# Mutations in a minibinder against a Bacillota HTH-type transcriptional regulator

A single tryptophan stands out in the binding site on this HTH-type transcriptional regulator from Bacillota. It belongs to a largely helical surface that mixes nonpolar side chains with charged ones, and a 69-residue minibinder is modelled against it.

Target sequence: MNQKKKISLKPELQKFIENIAAIYEGYGIPRIGGRIFGLSLIFGEPLSAEDMSALLQASRSSISTNIRALMLNGWIEKVTFPGDRIDYFRFSPQAWERVLEHRKEALFPIKQIVERGQQELAEDSLEHQQLEDMKAWLDIQAHYQEEMLKAWQKHIRDKQRR

Starting binder: KRMSRAELKEYFRKLVELAQALANGTATDEQYADFDLPDNPKLQLALMSIGAAEMRQLFQPVIDLLDRR

Structure prediction before any mutation:
């Protein structure tokens, strides 16, 4: 436990984490959430919130808030050890599959909103046509999300046969 | 009930705002209610899975068209 407080990240790993955070900030994820995600990808062992706070030089409250969001999305998961009061967190072994499943299912509620808004527009309007294009885009995304999920599941199955 | 063009623009703008609020951890039940969906947890997961930036890119073009005359 004390040794983790003295663990520091090599400069190249710090750069990787910042690059990941910058990419996901563009998708609306707070910078610190992206740093936690990047850290969980490369560290290889479960980390406590205190470990993350020390490694990322961020407040415990900021870490806790972003851990909760990452768990809800399926990117990280909680790990507990018998006889240890501290919660640990790691990159979920099923994270890529869960993210693909969530993405596929997410397109339907958004399509319903588009359809609701489309009811208010003349069928020959530019706005109506824009919403038709958005529906087509959502349908295409849903199709390829299913194909991505199948391909990922095949990759995992093939890896496990070794 | 029907929405005017201004109300429809606001409807889509509020959706993008909700996605950003979820990313910031500040979303309210009132914001969910604006969309008359049967299940707020499903919309919450959808917006978090898609993300605020992608939601903005998706809806901004129609928001801009509704703003034109």
């Amino acid at each position: 436990m004390n040794q983790k407080k003295k663990i520091s990240l090599k400069p190249e790993l710090q750069k990787f984490i910042e690059n990941i955070a910058a990419i996901y900030e563009g998708y609306g994820i707070p910078r610190i959430g992206g740093r936690i995600f990047g850290l969980s990808l490369i560290f290889g062992e479960p980390l406590s919130a205190e470990d993350m706070s020390a490694l990322l030089q961020a407040s415990r409250s900021s870490i806790s808030t972003n851990i909760r969001a990452l768990m809800l999305n399926g990117w990280i998961e909680k790990v507990t050890f018998p006889g240890d009061r501290i919660d640990y967190f790691r990159f979920s072994p099923q994270a890529w599959e869960r993210v693909l499943e969530h993405r596929k299912e997410a397109l339907f509620p958004i399509k319903q909103i588009v359809e609701r808004g489309q009811q208010e527009l003349a069928e020959d309007s530019l706005e109506h046509q824009q919403l038709e294009d958005m529906k087509a885009w959502l349908d295409i995304q849903a199709h390829y999300q299913e194909e991505m999920l199948k391909a990922w599941q095949k990759h995992i199955r093939d890896k496990q046969r070794r | 009930k029907r929405m005017s063009r201004a109300e429809l623009k606001e409807y889509f703008r509020k959706l993008v705002e909700l996605a950003q609020a979820l990313a910031n951890g500040t979303a309210t039940d009132e914001q969910y209610a604006d969309f008359d969906l049967p299940d707020n947890p499903k919309l919450q997961l959808a917006l978090m899975s898609i993300g605020a930036a992608e939601m903005r890119q998706l809806f901004q073009p129609v928001i801009d068209l509704l703003d034109r005359r």

All structures and mutation effects described here are computed, not measured.

In the starting model, binder helix 1 lies against target I113, G117, L121 and L131. Helix 3 reaches target A69, L72 and the stretch from H102 to I113, while helix 4 covers target I110, V114 and the stretch from E127 to W137. Each candidate is made from, and compared with, the best design so far, called the parent.

## L15→F/L65→Y

Binder L15 in helix 1 touches target I113, and L65 in helix 4 touches target E127 and Q130. Given both mutations, the model expects diminished binding, and they are dropped. F15 adds target I110, while Y65 trades target Q130 for L126. The rings may be too bulky, but their effects cannot be separated.

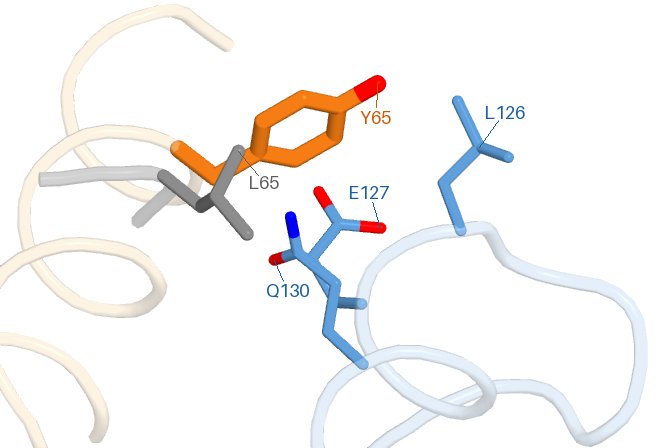
L65→Y near target L126, E127 and Q130, with the old side chain gray, the new one orange and target residues blue. Each close-up shows one of several predicted models, with close polar atoms joined by dashes; only those that persist from model to model count as bonds in the text.

## A46→D/A52→T

Binder A46 in helix 3 rests against target A106 and P109, and A52 in helix 4 shares a backbone hydrogen bond with target Y27. The mutated form is predicted to grip about as tightly, so the parent stays. D46 keeps both neighbors, while T52 loses the hydrogen bond, which suggests that this bond is dispensable or its loss is offset.

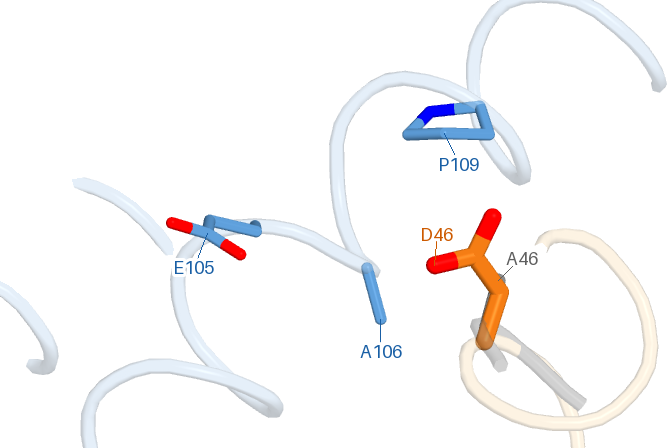
A46→D beside target E105, A106 and P109.

## L45→K/S49→I

Binder L45 and S49, both in helix 3, contact target H102. The model says the pair of mutations strengthens the interface, and this candidate becomes the parent. K45 shifts to target L72, while I49 spans target N73, H102 and A106. Isoleucine plausibly fills space that serine leaves open, although this comparison cannot divide the credit.

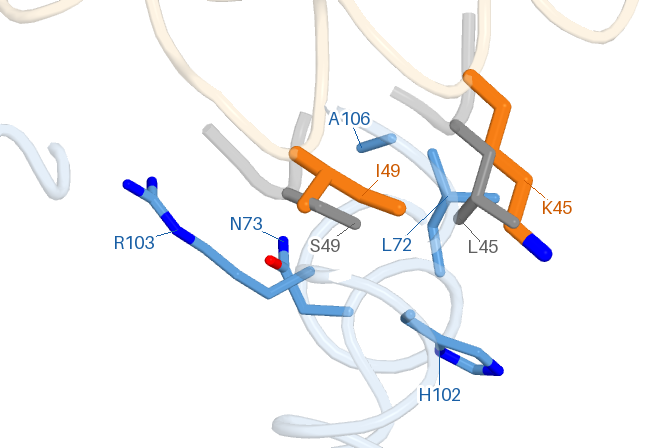
S49→I and L45→K with target L72, N73, H102, R103 and A106.

## V62→H/L65→F

In binder helix 4, V62 meets target E127, Q130 and L131, and L65 meets target L126, E127 and Q130. The mutations leave the predicted hold looser than the parent's and are discarded. H62 exchanges target E127 for M134, F65 keeps its partners, and binder P61 loses target Q130. The larger side chains may disturb how the helix sits.

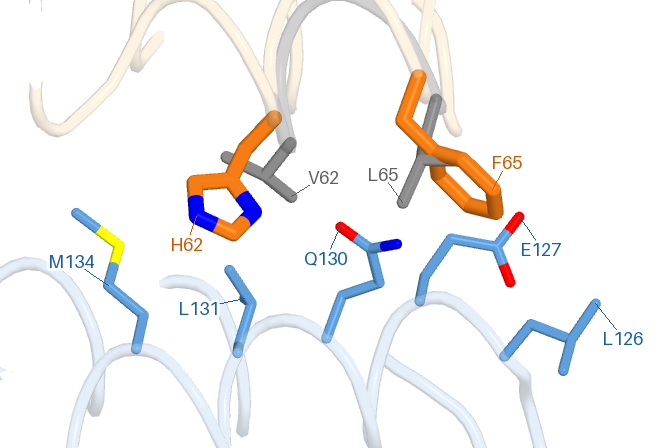
V62→H and L65→F with target L126, E127, Q130, L131 and M134.

## L8→M

Binder L8 in helix 1 lies over target G117 and L121. Given L8→M, the model expects essentially unaltered binding, and leucine stays. M8 retains both contacts and reaches target E120. A flexible nonpolar chain of similar size apparently covers this patch equally well.

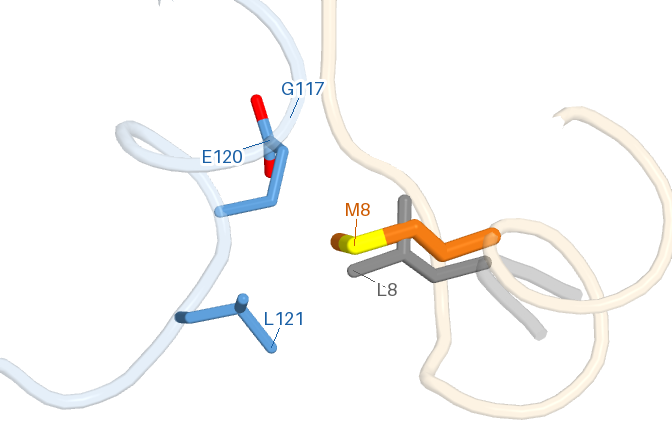
L8→M beside target G117, E120 and L121.

## L8→A

This mutation shortens the binder leucine that covers target G117 and L121. The alanine form is predicted to grip less tightly and is not kept. A8 only grazes G117, and binder M3 loses its backbone hydrogen bond to target E120. Because glycine offers no side chain, the binder probably has to supply the reach.

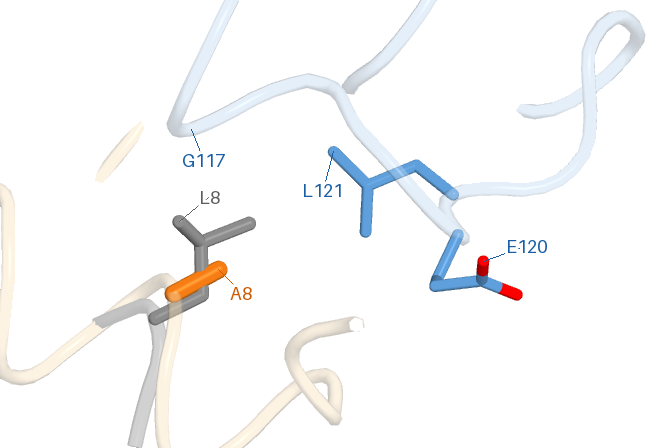
L8→A beside target G117, E120 and L121.

## M48→I

In the parent, binder M48 of helix 3 touches target L72. According to the model, M48→I strengthens the interface, and it is carried forward. I48 contacts target A69 as well as L72. Its branched, less flexible side chain may settle more readily on this small nonpolar patch.

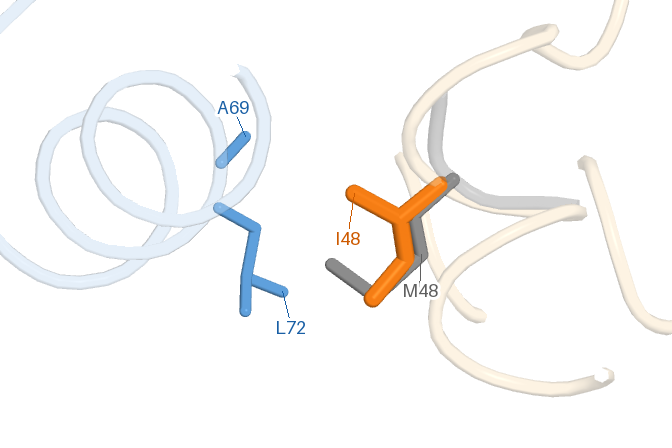
M48→I against target A69 and L72.

## Y11→W

Binder Y11 in helix 1 makes only glancing contact with target I113 in the parent. Y11→W leaves the predicted hold much as it was, so tyrosine remains. W11 lies against target I113 and R116, but the broader contact brings no evident benefit.

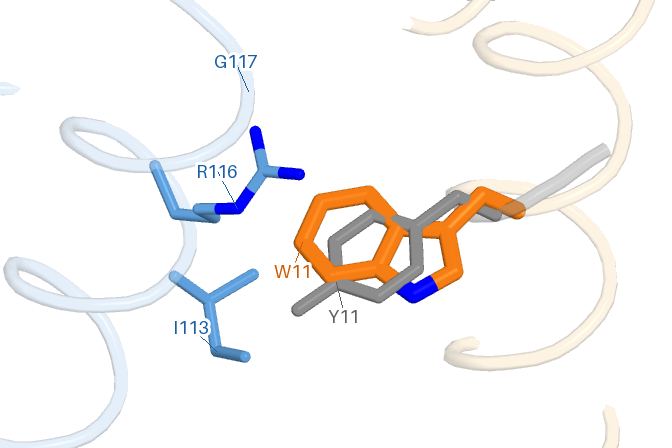
Y11→W near target I113, R116 and G117.

## V62→I

Binder V62 sits among target E127, Q130 and L131. With isoleucine there, the model expects about the same binding, and the parent is retained. I62 keeps these partners and adds target M134, while binder L65 loses target L126. The site seems to accommodate a slightly larger aliphatic group.

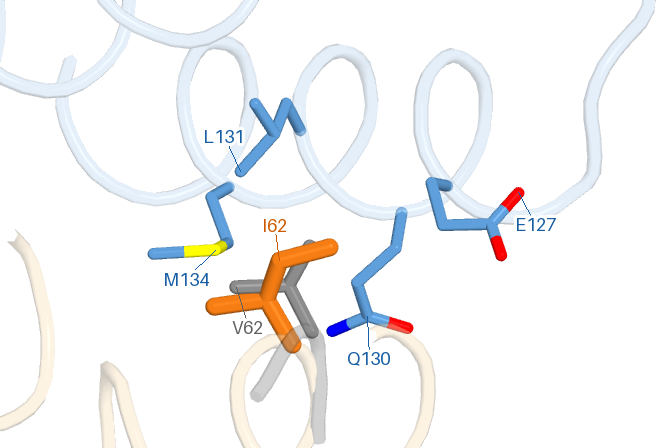
V62→I among target E127, Q130, L131 and M134.

## Q44→E

Binder Q44 in helix 3 has no consistent contact with the target. The Q44→E form is predicted to grip more tightly and becomes the parent. E44 forms a salt bridge with target R68. Since glutamate is close to glutamine in shape, the added negative charge is the likely cause.

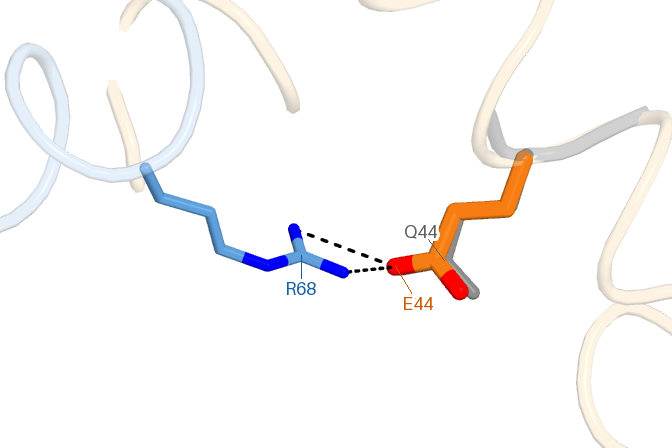
Q44→E beside target R68.

## P38→D/I49→S

Binder P38 lies in a loop with no lasting target contact, whereas I49 now touches target L72, N73, H102 and A106. The model says these mutations weaken the interface, and neither is kept. D38 also finds no partner, and S49 holds only a hydrogen bond to N73. Lost nonpolar contact is a likely cause, though the loop change may also matter.

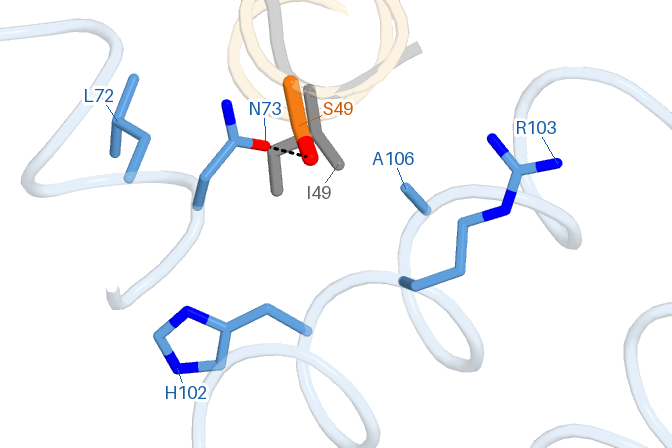
I49→S with target L72, N73, H102, R103 and A106.

## I49→N

Asparagine replaces the binder isoleucine that bridges target L72 and N73 to H102 and A106. This leaves the modelled hold looser, and I49 stays. N49 hydrogen-bonds to N73 and still touches A106, and binder K45 gains a salt bridge with target E105. These polar interactions apparently fail to repay the lost packing.

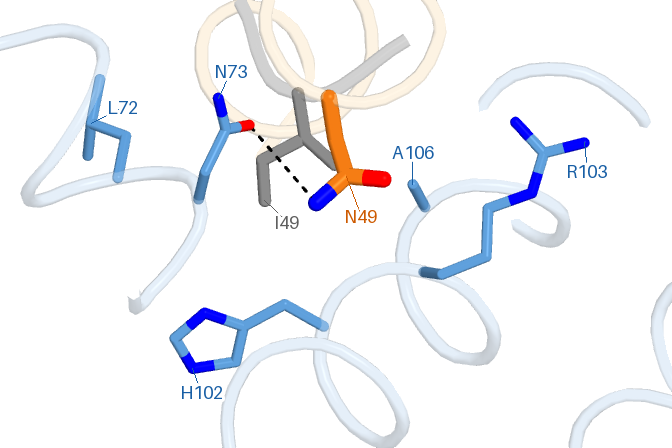
I49→N with target L72, N73, H102, R103 and A106.

## I49→L/M55→Y

Binder I49 contacts target L72, N73, H102 and A106, while M55 in helix 4 contacts target I110. Given both mutations, the model expects greatly diminished binding, and they are rejected. Y55 stays on I110, but neither L49 nor binder I48 now reaches target L72. Leucine's different branching, tyrosine's bulk or both could be responsible.

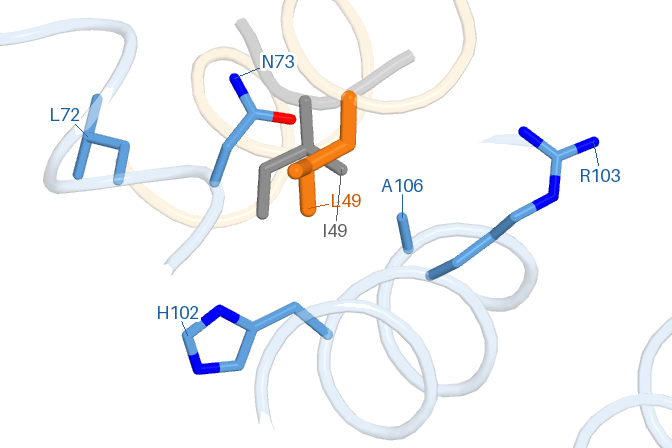
I49→L with target L72, N73, H102, R103 and A106.

## A46→G/I48→Q

Binder A46 nestles against target A106, P109 and I110, and I48 covers target A69 and L72. This form is predicted to grip far less tightly and is dropped. G46 merely brushes A106, Q48 loses A69, and the salt bridge from binder E44 to target R68 disappears. Both mutations remove nonpolar surface, and glycine may also destabilize helix 3.

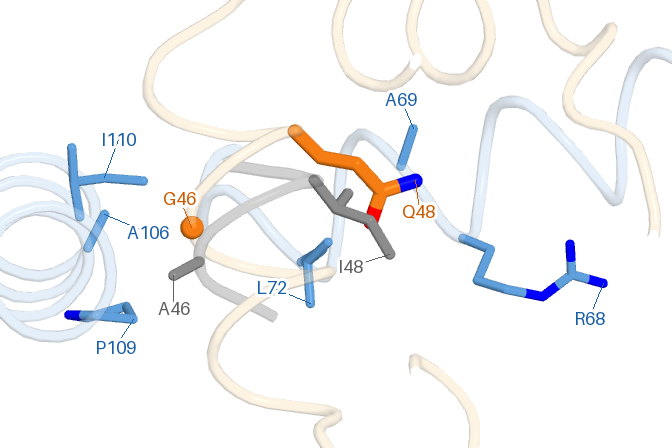
I48→Q and A46→G with target R68, A69, L72, A106, P109 and I110.

## L58→F

In the parent, binder L58 of helix 4 only skims target I110, M134, W137 and L138. The model says L58→F leaves the interface about as strong, so leucine is kept. F58 makes fuller contact with all these residues, while binder P61 loses target Q130. The gain and loss may cancel.

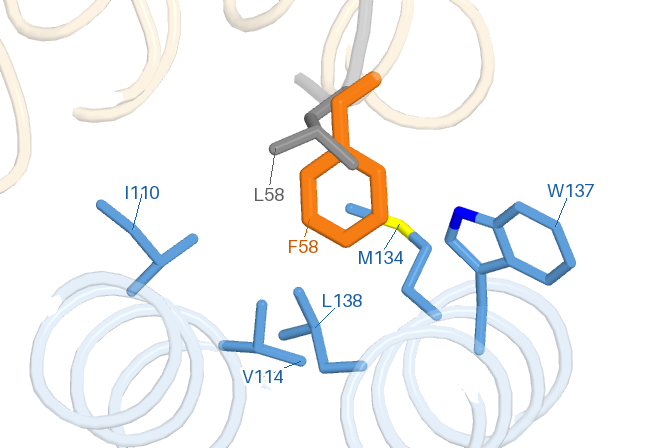
L58→F among target I110, V114, M134, W137 and L138.

## I49→S

Binder I49, in contact with target L72, N73, H102 and A106, here returns to serine with no accompanying mutation. The predicted hold becomes far looser, and the parent stands. S49 makes only marginal contact with target N73, H102, R103 and A106. This isolates the value of isoleucine and suggests that it contributes to the gain from L45→K/S49→I. Why the loss is milder alongside P38→D is unclear.

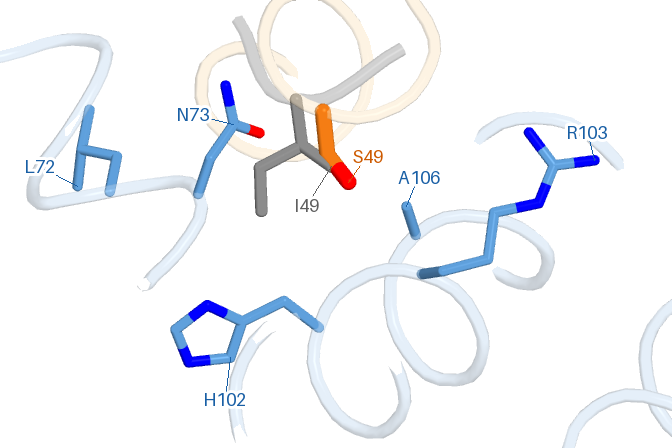
I49→S beside target L72, N73, H102, R103 and A106.

## L8→F/L43→P

Binder L8 covers target G117 and L121, and L43 in helix 3 touches target I113. Given this pair, the model expects sharply diminished binding, and neither is carried forward. F8 shifts from G117 to target E120, which loses its hydrogen bond to the backbone of binder M3, while P43 still touches I113. The ring may fit poorly over the glycine, or proline may distort helix 3.

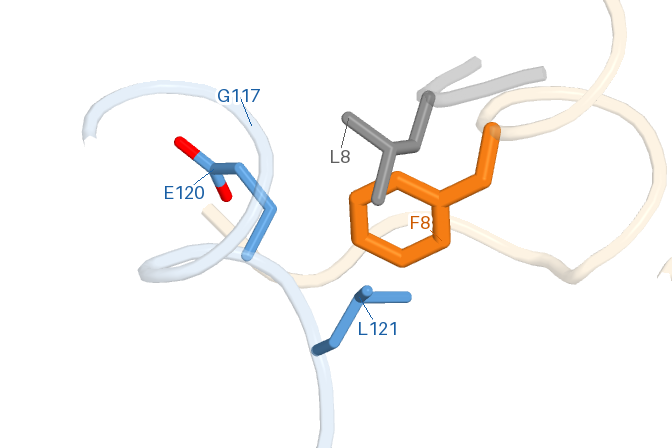
L8→F beside target G117, E120 and L121.

## V62→Y

Tyrosine replaces the binder valine that sits against target E127, Q130 and L131. The V62→Y form is predicted to grip less tightly and is set aside. Y62 hydrogen-bonds to the Q130 backbone and reaches target M134, but both it and binder L66 lose E127, and binder P61 loses Q130. As with the histidine candidate, a ring here may displace its neighbors.

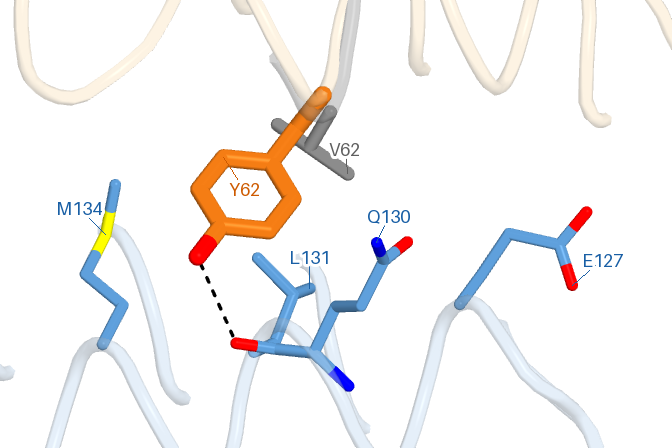
V62→Y among target E127, Q130, L131 and M134.

## R68→M

The binder's own R68, in its C-terminal tail, lightly touches target L126. R68→M leaves the predicted hold about as it was and is not adopted. M68 has no stable target contact, consistent with a peripheral position.

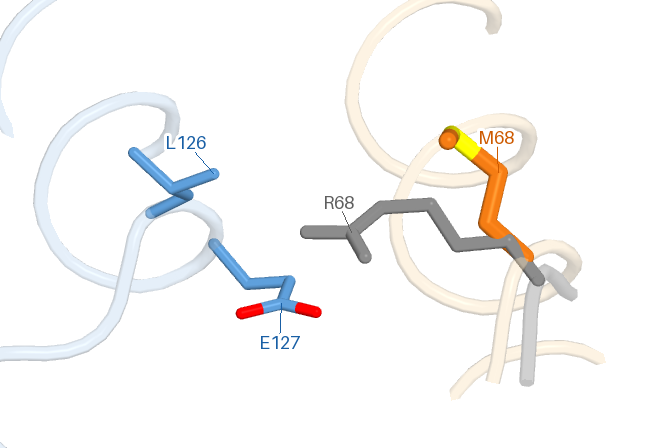
Binder R68→M near target L126 and E127.

## What the target favors

The best design carries Q44→E/L45→K/M48→I/S49→I, all in helix 3. It is predicted to bind far better than the starting binder, and its interface is modelled with confidence.

Final binder: KRMSRAELKEYFRKLVELAQALANGTATDEQYADFDLPDNPKLEKALIIIGAAEMRQLFQPVIDLLDRR

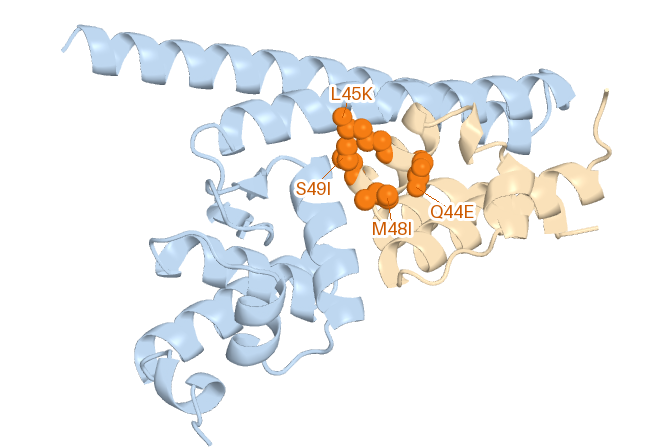
The final complex, with the target pale blue, the binder pale orange and side chains that differ from the start as orange spheres.

The predictions favor branched nonpolar side chains on binder helix 3: isoleucine at 49, between target L72, N73, H102 and A106, and isoleucine at 48, over target A69 and L72. They also favor glutamate at binder position 44, opposite target R68. Position 8 suits leucine or methionine, long enough to cover target G117 and L121, and position 62 suits valine or isoleucine against target E127, Q130 and L131.

The modelled interface also includes binder F59 against target I110, I113, V114 and M134, along with salt bridges from binder R2, R5 and E54 to target E120, E127 and R103, respectively. These binder positions are never mutated, so their importance is untested.

The predictions disfavor serine or asparagine at binder position 49, alanine at 8 and tyrosine at 62. The pairs I49→L/M55→Y, A46→G/I48→Q and L8→F/L43→P carry large predicted penalties, and both pairs that put a ring at 65 also lose ground, though no single member can be blamed. Larger aromatic residues at 11 and 58 are tolerated without clear gain. Overall, the predictions favor well-fitted nonpolar side chains and a matched charge over added bulk or a hydrogen bond that costs packing.